Mutating a minibinder against a Bacillota transcriptional regulator

The starting design is a 64-residue minibinder that lays two helices against its target, a transcriptional regulator from Bacillota.

Target: MLDSQLHFLLLRCYNNTSRLVSQRTQKVGLLSGQPKILECLLDQDGRTPKELGLMCALDKSTITSLLAKMERQELVRRVTQDSDRRSVRIYLTDLGREKAYQVIEIFHDVDEMALQGLSQEERGALIQSLQSVLKSLEGITHA

Starting design: SPLSTYQYFLNVIEHNYIQSVKMYKSGELTEDEFLRELKIIEKFLPHVTERYIRDVKEEIRRNQ

Predicted complex (target, then binder):
């Protein structure tokens, strides 16, 4: 059965959660890809485009295009490093920060909706299992 | 649970407050930028507290 296979469950869970997130983030004026960048910058402001690309599993061209659009929308700003003018760090604007707080609430709500049928113990076990799967996958892709 | 949700948002607020203070002390933020970041936190804190109270009331009602 497809619904007992890891690759199919991951596909379906990702697509369904992404749809739920998009429905909510669209109402606060955000486009696809923007919410995860905002969340990453709320976690730690001043990340480089390379760091953001790695965290969000996005290639260089995608992160470059996404950040350019977010800058035009006044969600982020770029600051050059004193010692390396080619090195830039990405910071939230006031608007970006306000949106980021809305985003973390939306992500939390979608996570809670996905997990509503599980006890607290089951949620903990699921998170631990997914972390182990992720560690295994990262070990292969970085080997 | 309503409590674990509230604790999560409080942790986000605390993390960001500490980060804002560090950035101000390091010179990455001006005083005006720092104060504006604090004002944004000041809006989010009462929002999540009101949500917590609402969620607790709804949970009690469901268990009646």
């Amino acid at each position: 059965m497809l619904d007992s296979q890891l690759h199919f469950l991951l596909l379906r869970c990702y697509n369904n959660t992404s749809r739920l997130v998009s429905q909510r983030t669209q109402k606060v004026g955000l486009l696809s890809g923007q919410p995860k960048i905002l969340e990453c910058l709320l976690d730690q402001d001043g990340r480089t485009p390379k760091e953001l690309g790695l965290m969000c599993a996005l290639d260089k061209s995608t992160i470059t295009s996404l950040l350019a659009k977010m800058e035009r929308q006044e969600l982020v700003r770029r600051v050059t490093q004193d010692s390396d003018r080619r090195s830039v760090r990405i910071y939230l604007t006031d608007l970006g920060r306000e949106k980021a707080y809305q985003v973390i609430e939306i992500f939390h709500d979608v996570d809670e909706m996905a997990l509503q049928g599980l006890s607290q113990e089951e949620r903990g076990a699921l998170i631990q299992s997914l972390q182990s799967v992720l560690k295994s996958l990262e070990g292969i892709t970085h080997a | 649970s309503p409590l674990s949700t509230y604790q999560y948002f409080l942790n986000v607020i605390e993390h960001n407050y500490i980060q804002s203070v560090k950035m101000y002390k390091s010179g990455e933020l001006t005083e005006d930028e720092f104060l504006r970041e604090l004002k944004i936190i000041e809006k989010f804190l009462p929002h999540v507290t009101e949500r917590y109270i609402r969620d607790v009331k709804e949970e009690i009602r469901r268990n009646q």

The binder's first helix runs from target H108 and I104 to the stretch from L42 to D45. Its second follows the target helix bearing D94, R97, Y101 and E105. All structures and binding effects are computed, not measured, and may be mistaken. Each mutant is built from and compared with the best design so far, called the template.

Problem: What would you expect Y8R to do to binding strength, if anything?

Solution: It is predicted to weaken binding greatly. On the first helix, both tyrosine and arginine lie against target H108, so an aromatic ring may suit that histidine better than a flexible, charged chain.

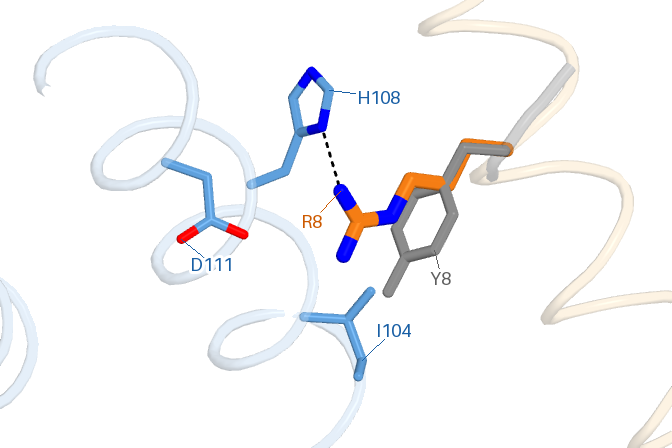
Y8R beside target I104, H108 and D111, with the old side chain gray, the new one orange and target residues blue. These views use one predicted model apiece and draw its polar contacts as dashes; the discussion ignores those that don't recur across predictions.

Problem: Does F44M do anything to binding at all?

Solution: Yes, modelled binding is far weaker. On the binder's second helix, F44 touches target Y101 and I104, whereas methionine reaches only Y101. The rigid phenyl ring probably fits this surface better.

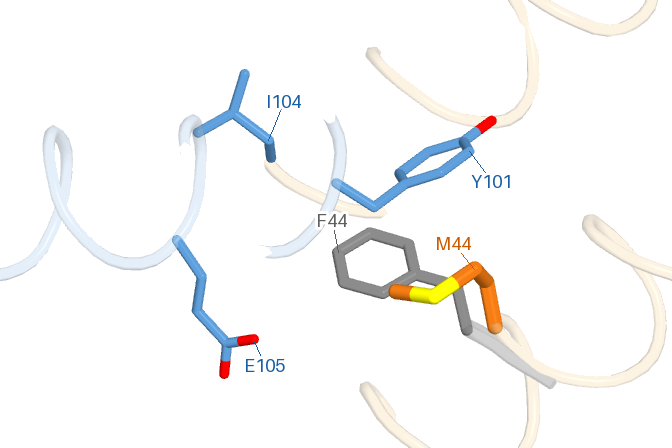
F44M with target Y101, I104 and E105.

Problem: If we introduce E28S, should the binder improve?

Solution: No, expect no meaningful change, so the starting design remains the template. This binder loop residue gives up its hydrogen bond to target Y91, and binder M23 leaves target D45, suggesting that neither contact matters much.

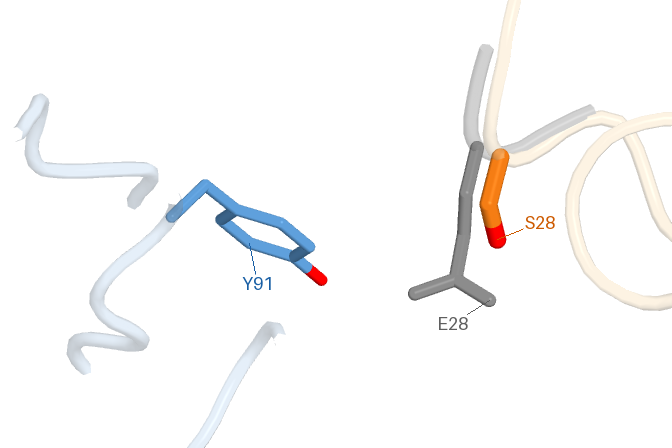
E28S with target Y91.

Problem: With I41M, would the complex be more or less stable?

Solution: More stable, by prediction, so I41M joins the template. Either second-helix side chain only grazes target Y101, and binder N16 loses its hydrogen bond to the target's L42 backbone. The contacts leave the gain unexplained.

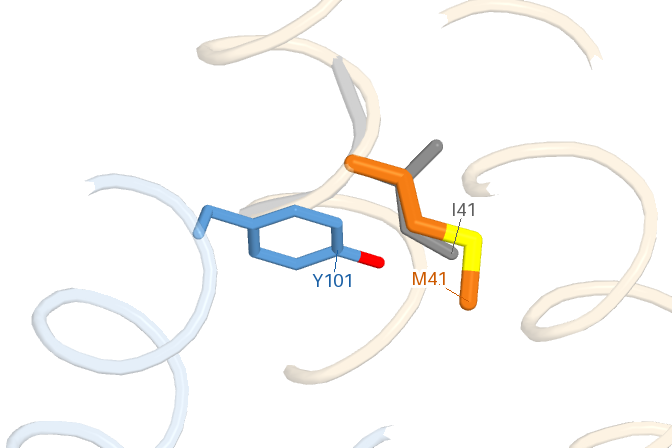
I41M with target Y101.

Problem: What happens to affinity with K25L+E37H?

Solution: Predicted affinity rises, and both mutations are kept. Binder position 25, on the first helix, makes no lasting target contact either way. On the second helix, E37 forms a salt bridge with target R97 but sits near the target's like-charged D45. Histidine hydrogen-bonds to R97 and rests against it without that repulsion. This may be the benefit, though neither mutation is tested alone.

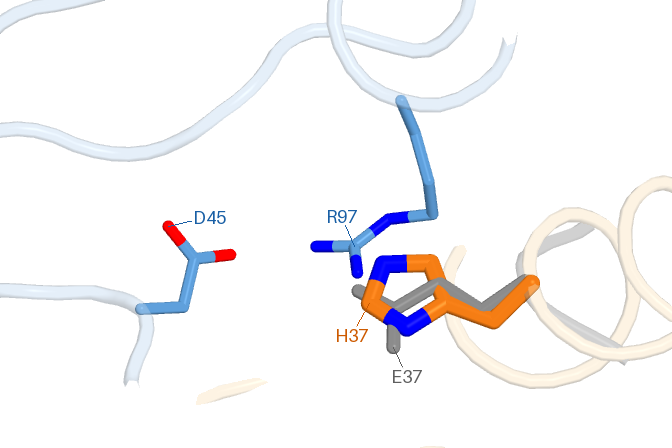
E37H with target D45 and R97.

Problem: How would you expect I40V to affect binding strength?

Solution: It is expected to weaken binding. Binder I40, on the second helix, nestles among target D94, R97, E98 and Y101. Valine, a carbon shorter, no longer reaches D94 and probably fills the space less well.

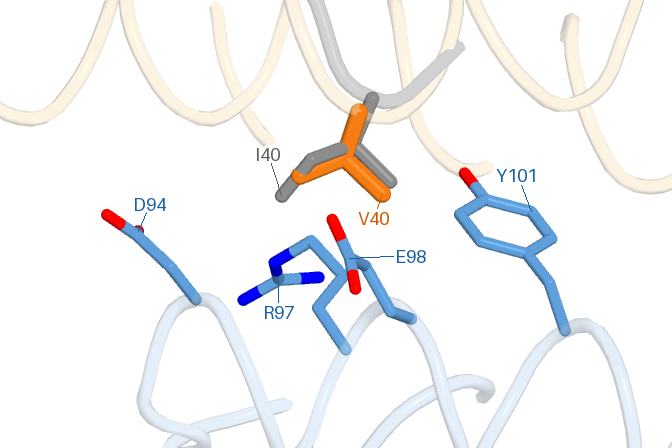
I40V with target D94, R97, E98 and Y101.

Problem: Does H37W make any difference to binding?

Solution: Yes, computed binding weakens. Tryptophan still leans on target R97 but lacks histidine's hydrogen bond, while the bonds of binder N16 and Q19 rearrange. A compact polar ring seems to suit this spot better.

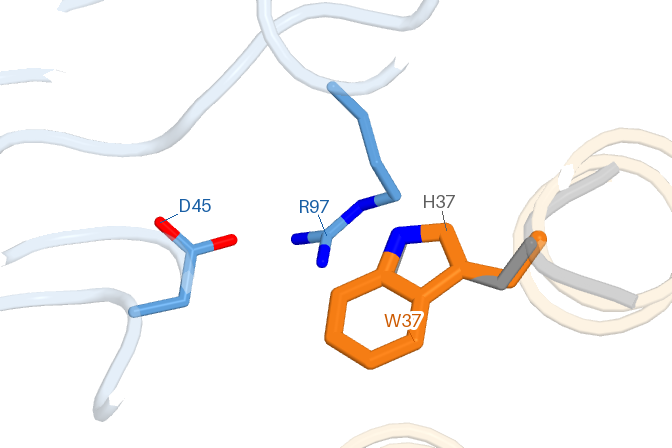
H37W with target D45 and R97.

Problem: If we introduce F44L, should we expect a better binder?

Solution: No, expect a decline. In this template, binder F44 rests on target Y101 alone. Leucine does the same, and binder H47 even gains a contact with target E105, so the contacts do not account for the loss. A flat phenyl ring may meet the tyrosine more closely than a branched chain can.

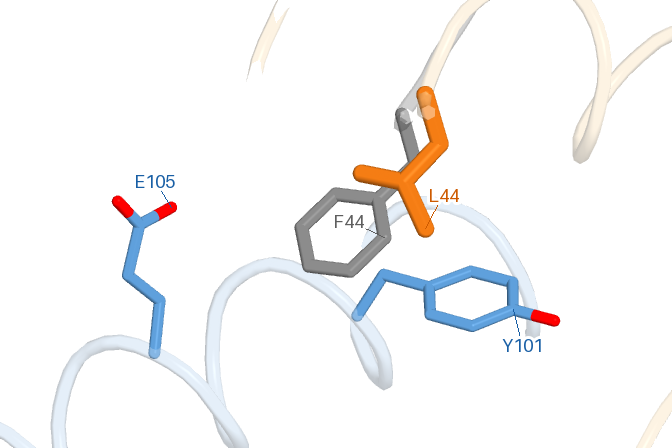
F44L with target Y101 and E105.

Problem: If P46I goes into the binder, is the complex more or less stable?

Solution: It is predicted to be more stable, and P46I enters the template. Neither residue steadily touches the target, but binder N16 and M41 now settle against target Y101. Proline lacks the backbone hydrogen that helices use for bonding, so replacing it may steady the second helix, where it sits.

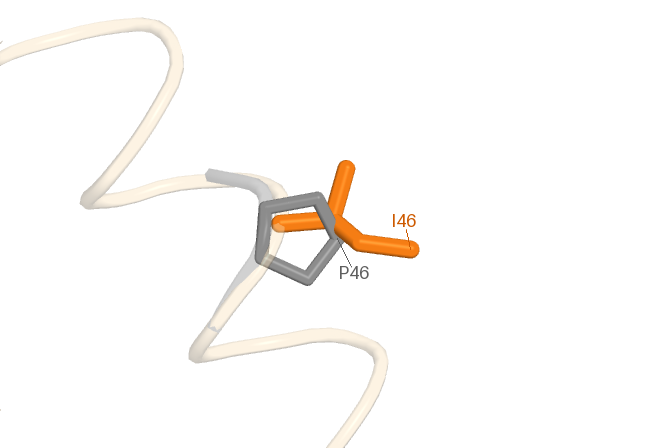
P46I, with no target residue near enough to be drawn.

Problem: What happens to affinity when E28V is introduced?

Solution: Modelled affinity holds steady, and the template keeps E28. Valine trades the loop's hydrogen bond to target Y91 for a nonpolar contact with the same residue, while binder M41 eases off target Y101. With glutamate, serine and valine faring alike, this position appears tolerant.

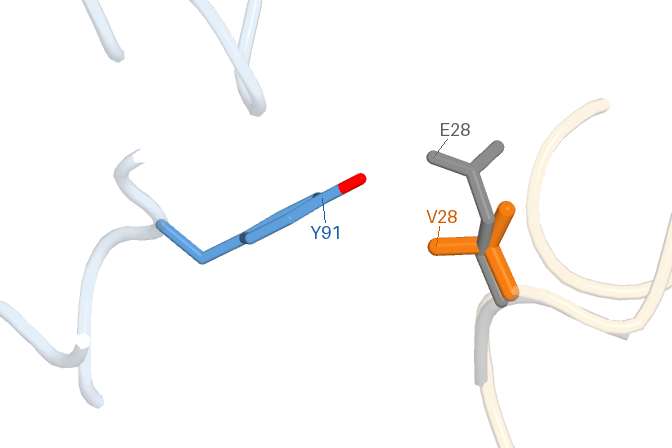
E28V with target Y91.

Problem: What, if anything, would you expect K43Y to do to the strength of binding?

Solution: Probably nothing, according to the prediction, and it is not carried forward. Binder K43, on the second helix, forms a salt bridge with target E98 in the starting design but only brushes it in this template. Tyrosine finds no lasting partner, so little seems to be lost or gained.

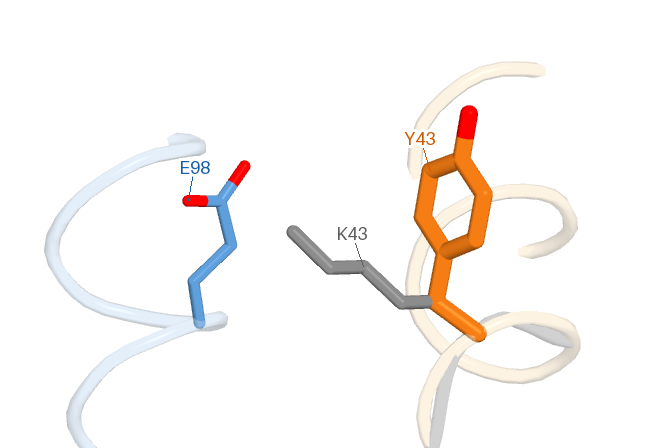
K43Y with target E98.

Problem: Does N16D change binding at all?

Solution: Not really: it is computed to be neutral, and N16 stays on the binder's first helix. Both side chains lie against target L42 and Y101. Aspartate cannot donate asparagine's hydrogen bond to the L42 backbone, but it forms a salt bridge with target R97 and a hydrogen bond to Y101. These gains may just offset the lost bond and the cost of drawing a charge away from water.

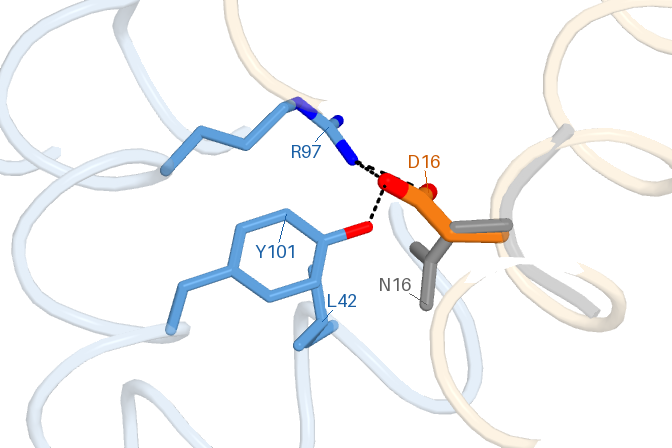
N16D with target L42, R97 and Y101.

Problem: Now that the template carries P46I, should we expect F44L to improve the binder?

Solution: No, a decline is predicted here too. Leucine again keeps the contact with target Y101, and no other contact changes to explain the result. Seeing the same outcome with and without the nearby proline suggests that the preference lies in the shape of the side chain itself.

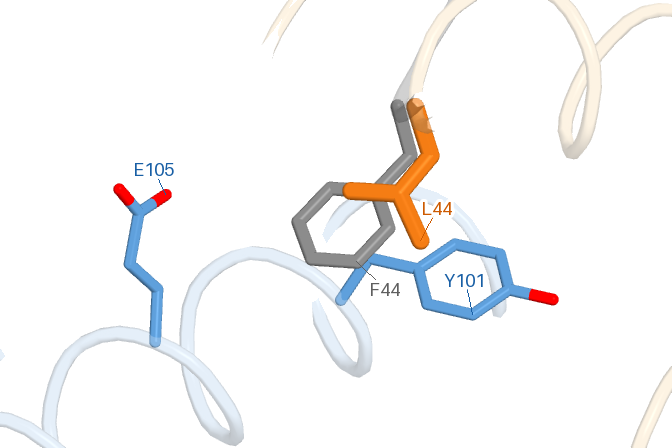
F44L in the template carrying P46I, with target Y101 and E105.

Problem: Would Q19H+K43S make the complex more or less stable?

Solution: Less stable, as modelled. From the binder's first helix, Q19 hydrogen-bonds to the target backbone at L42 and D45 and lies against Q44. Histidine keeps only the Q44 contact, while serine at binder position 43 gives up a faint touch on target E98. A new hydrogen bond from binder H15 to target D43 and a salt bridge from binder E33 to target R77 do not make up the difference. Since K43Y is neutral, the lost backbone bonds are the likelier cause, although Q19H is not tested alone.

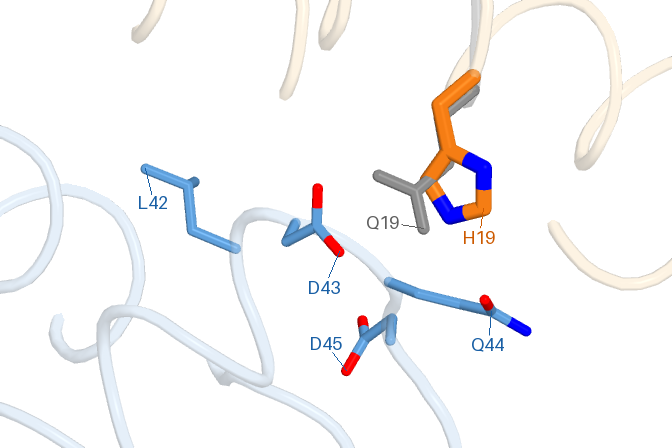
Q19H with target L42, D43, Q44 and D45.

Problem: What happens to affinity for the target with F44W+R51K?

Solution: Predicted affinity falls. On the second helix, tryptophan spreads beyond target Y101 to Q102 and E105. Binder N16 and M41 stop resting against Y101, though N16 now hydrogen-bonds to it. Further along that helix, lysine scarcely reaches target E105 and D109, with which R51 forms salt bridges. Crowding by the larger ring, the lost salt bridges or both could be responsible.

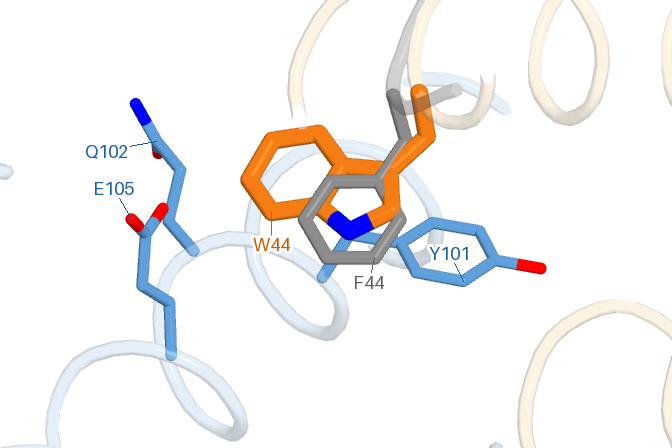
F44W with target Y101, Q102 and E105.

Problem: What would you expect Q19M+I40V to do to binding strength?

Solution: The pair is expected to weaken it. Methionine at binder position 19 loses glutamine's bonds to the target backbone and its contact with Q44, and merely skims target D43. Valine at binder position 40 again falls short of target D94. Because I40V is unfavorable by itself, the share due to Q19M is unknown.

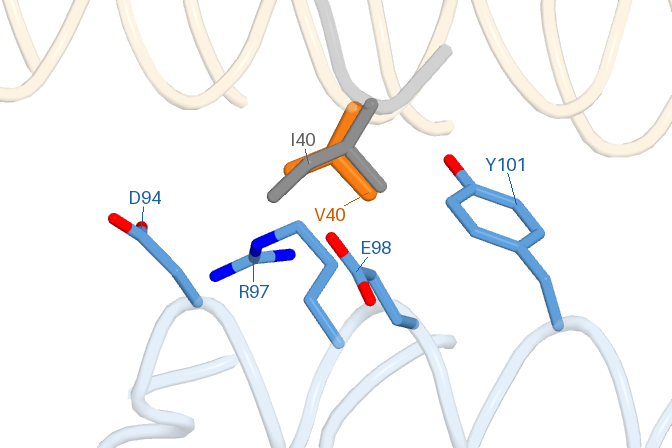
I40V in the Q19M+I40V mutant, with target D94, R97, E98 and Y101.

Problem: Does F9N+N16W do anything to binding?

Solution: Yes, predicted binding is much weaker. Both mutations lie on the binder's first helix. F9 covers target I104, E105 and H108, whereas the small, polar asparagine only grazes E105. Tryptophan at position 16 touches target L42, D43 and Y101 but loses the hydrogen bond to the L42 backbone. Binder T5 also parts from target H108, and binder H15 loses its bond to the target's D43 backbone. The whole helix may be seated less well, though the effects of the two mutations cannot be separated.

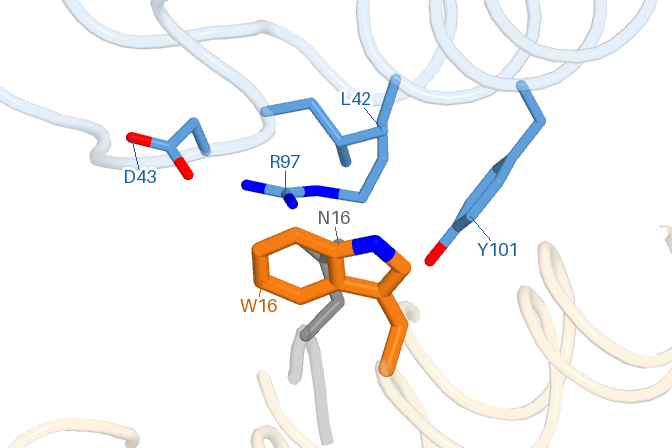
N16W with target L42, D43, R97 and Y101.

The best design overall carries K25L+E37H+I41M+P46I. It is predicted to bind far better than the starting design, and its interface is modelled with confidence.

Final design: SPLSTYQYFLNVIEHNYIQSVKMYLSGELTEDEFLRHLKIMEKFLIHVTERYIRDVKEEIRRNQ

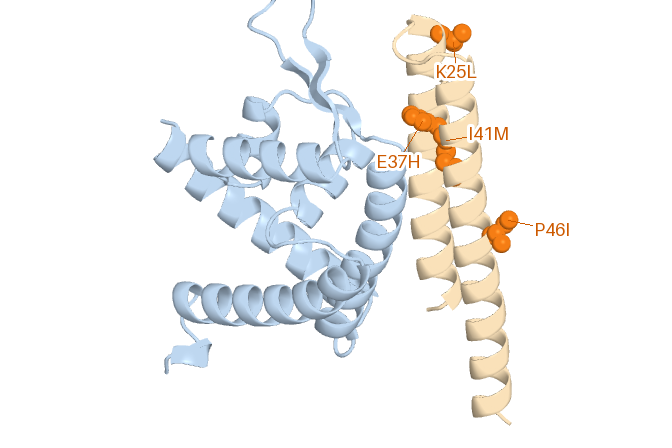
The whole final complex, with the target pale blue, the binder pale orange and the side chains that differ from the start as orange spheres.

Against this target, the predictions favor a closely fitted nonpolar patch over target Y101, I104 and H108. At binder position 44 they prefer phenylalanine to methionine or leucine, at position 8 tyrosine to arginine, and at position 40 isoleucine to the shorter valine. Binder F9 probably belongs with these, though it is changed only as part of a pair. Within the second helix, methionine is favored at position 41, as is isoleucine in place of proline at 46, although these have little or no direct contact with the target.

Around that patch, the predictions favor well-matched polar groups. Binder position 37 does best with histidine, introduced together with K25L, which bonds to target R97 without setting a negative charge beside target D45. Paired mutations suggest, less firmly, keeping binder Q19 for the target backbone at L42 and D45, and binder R51 for target E105 and D109. Binder position 16 accepts asparagine or aspartate, and positions 28 and 43 appear tolerant. The predictions argue against trimming the nonpolar side chains at the interface or simply adding bulk, since every mutant that introduces tryptophan, at position 16, 37 or 44, fares worse than its template.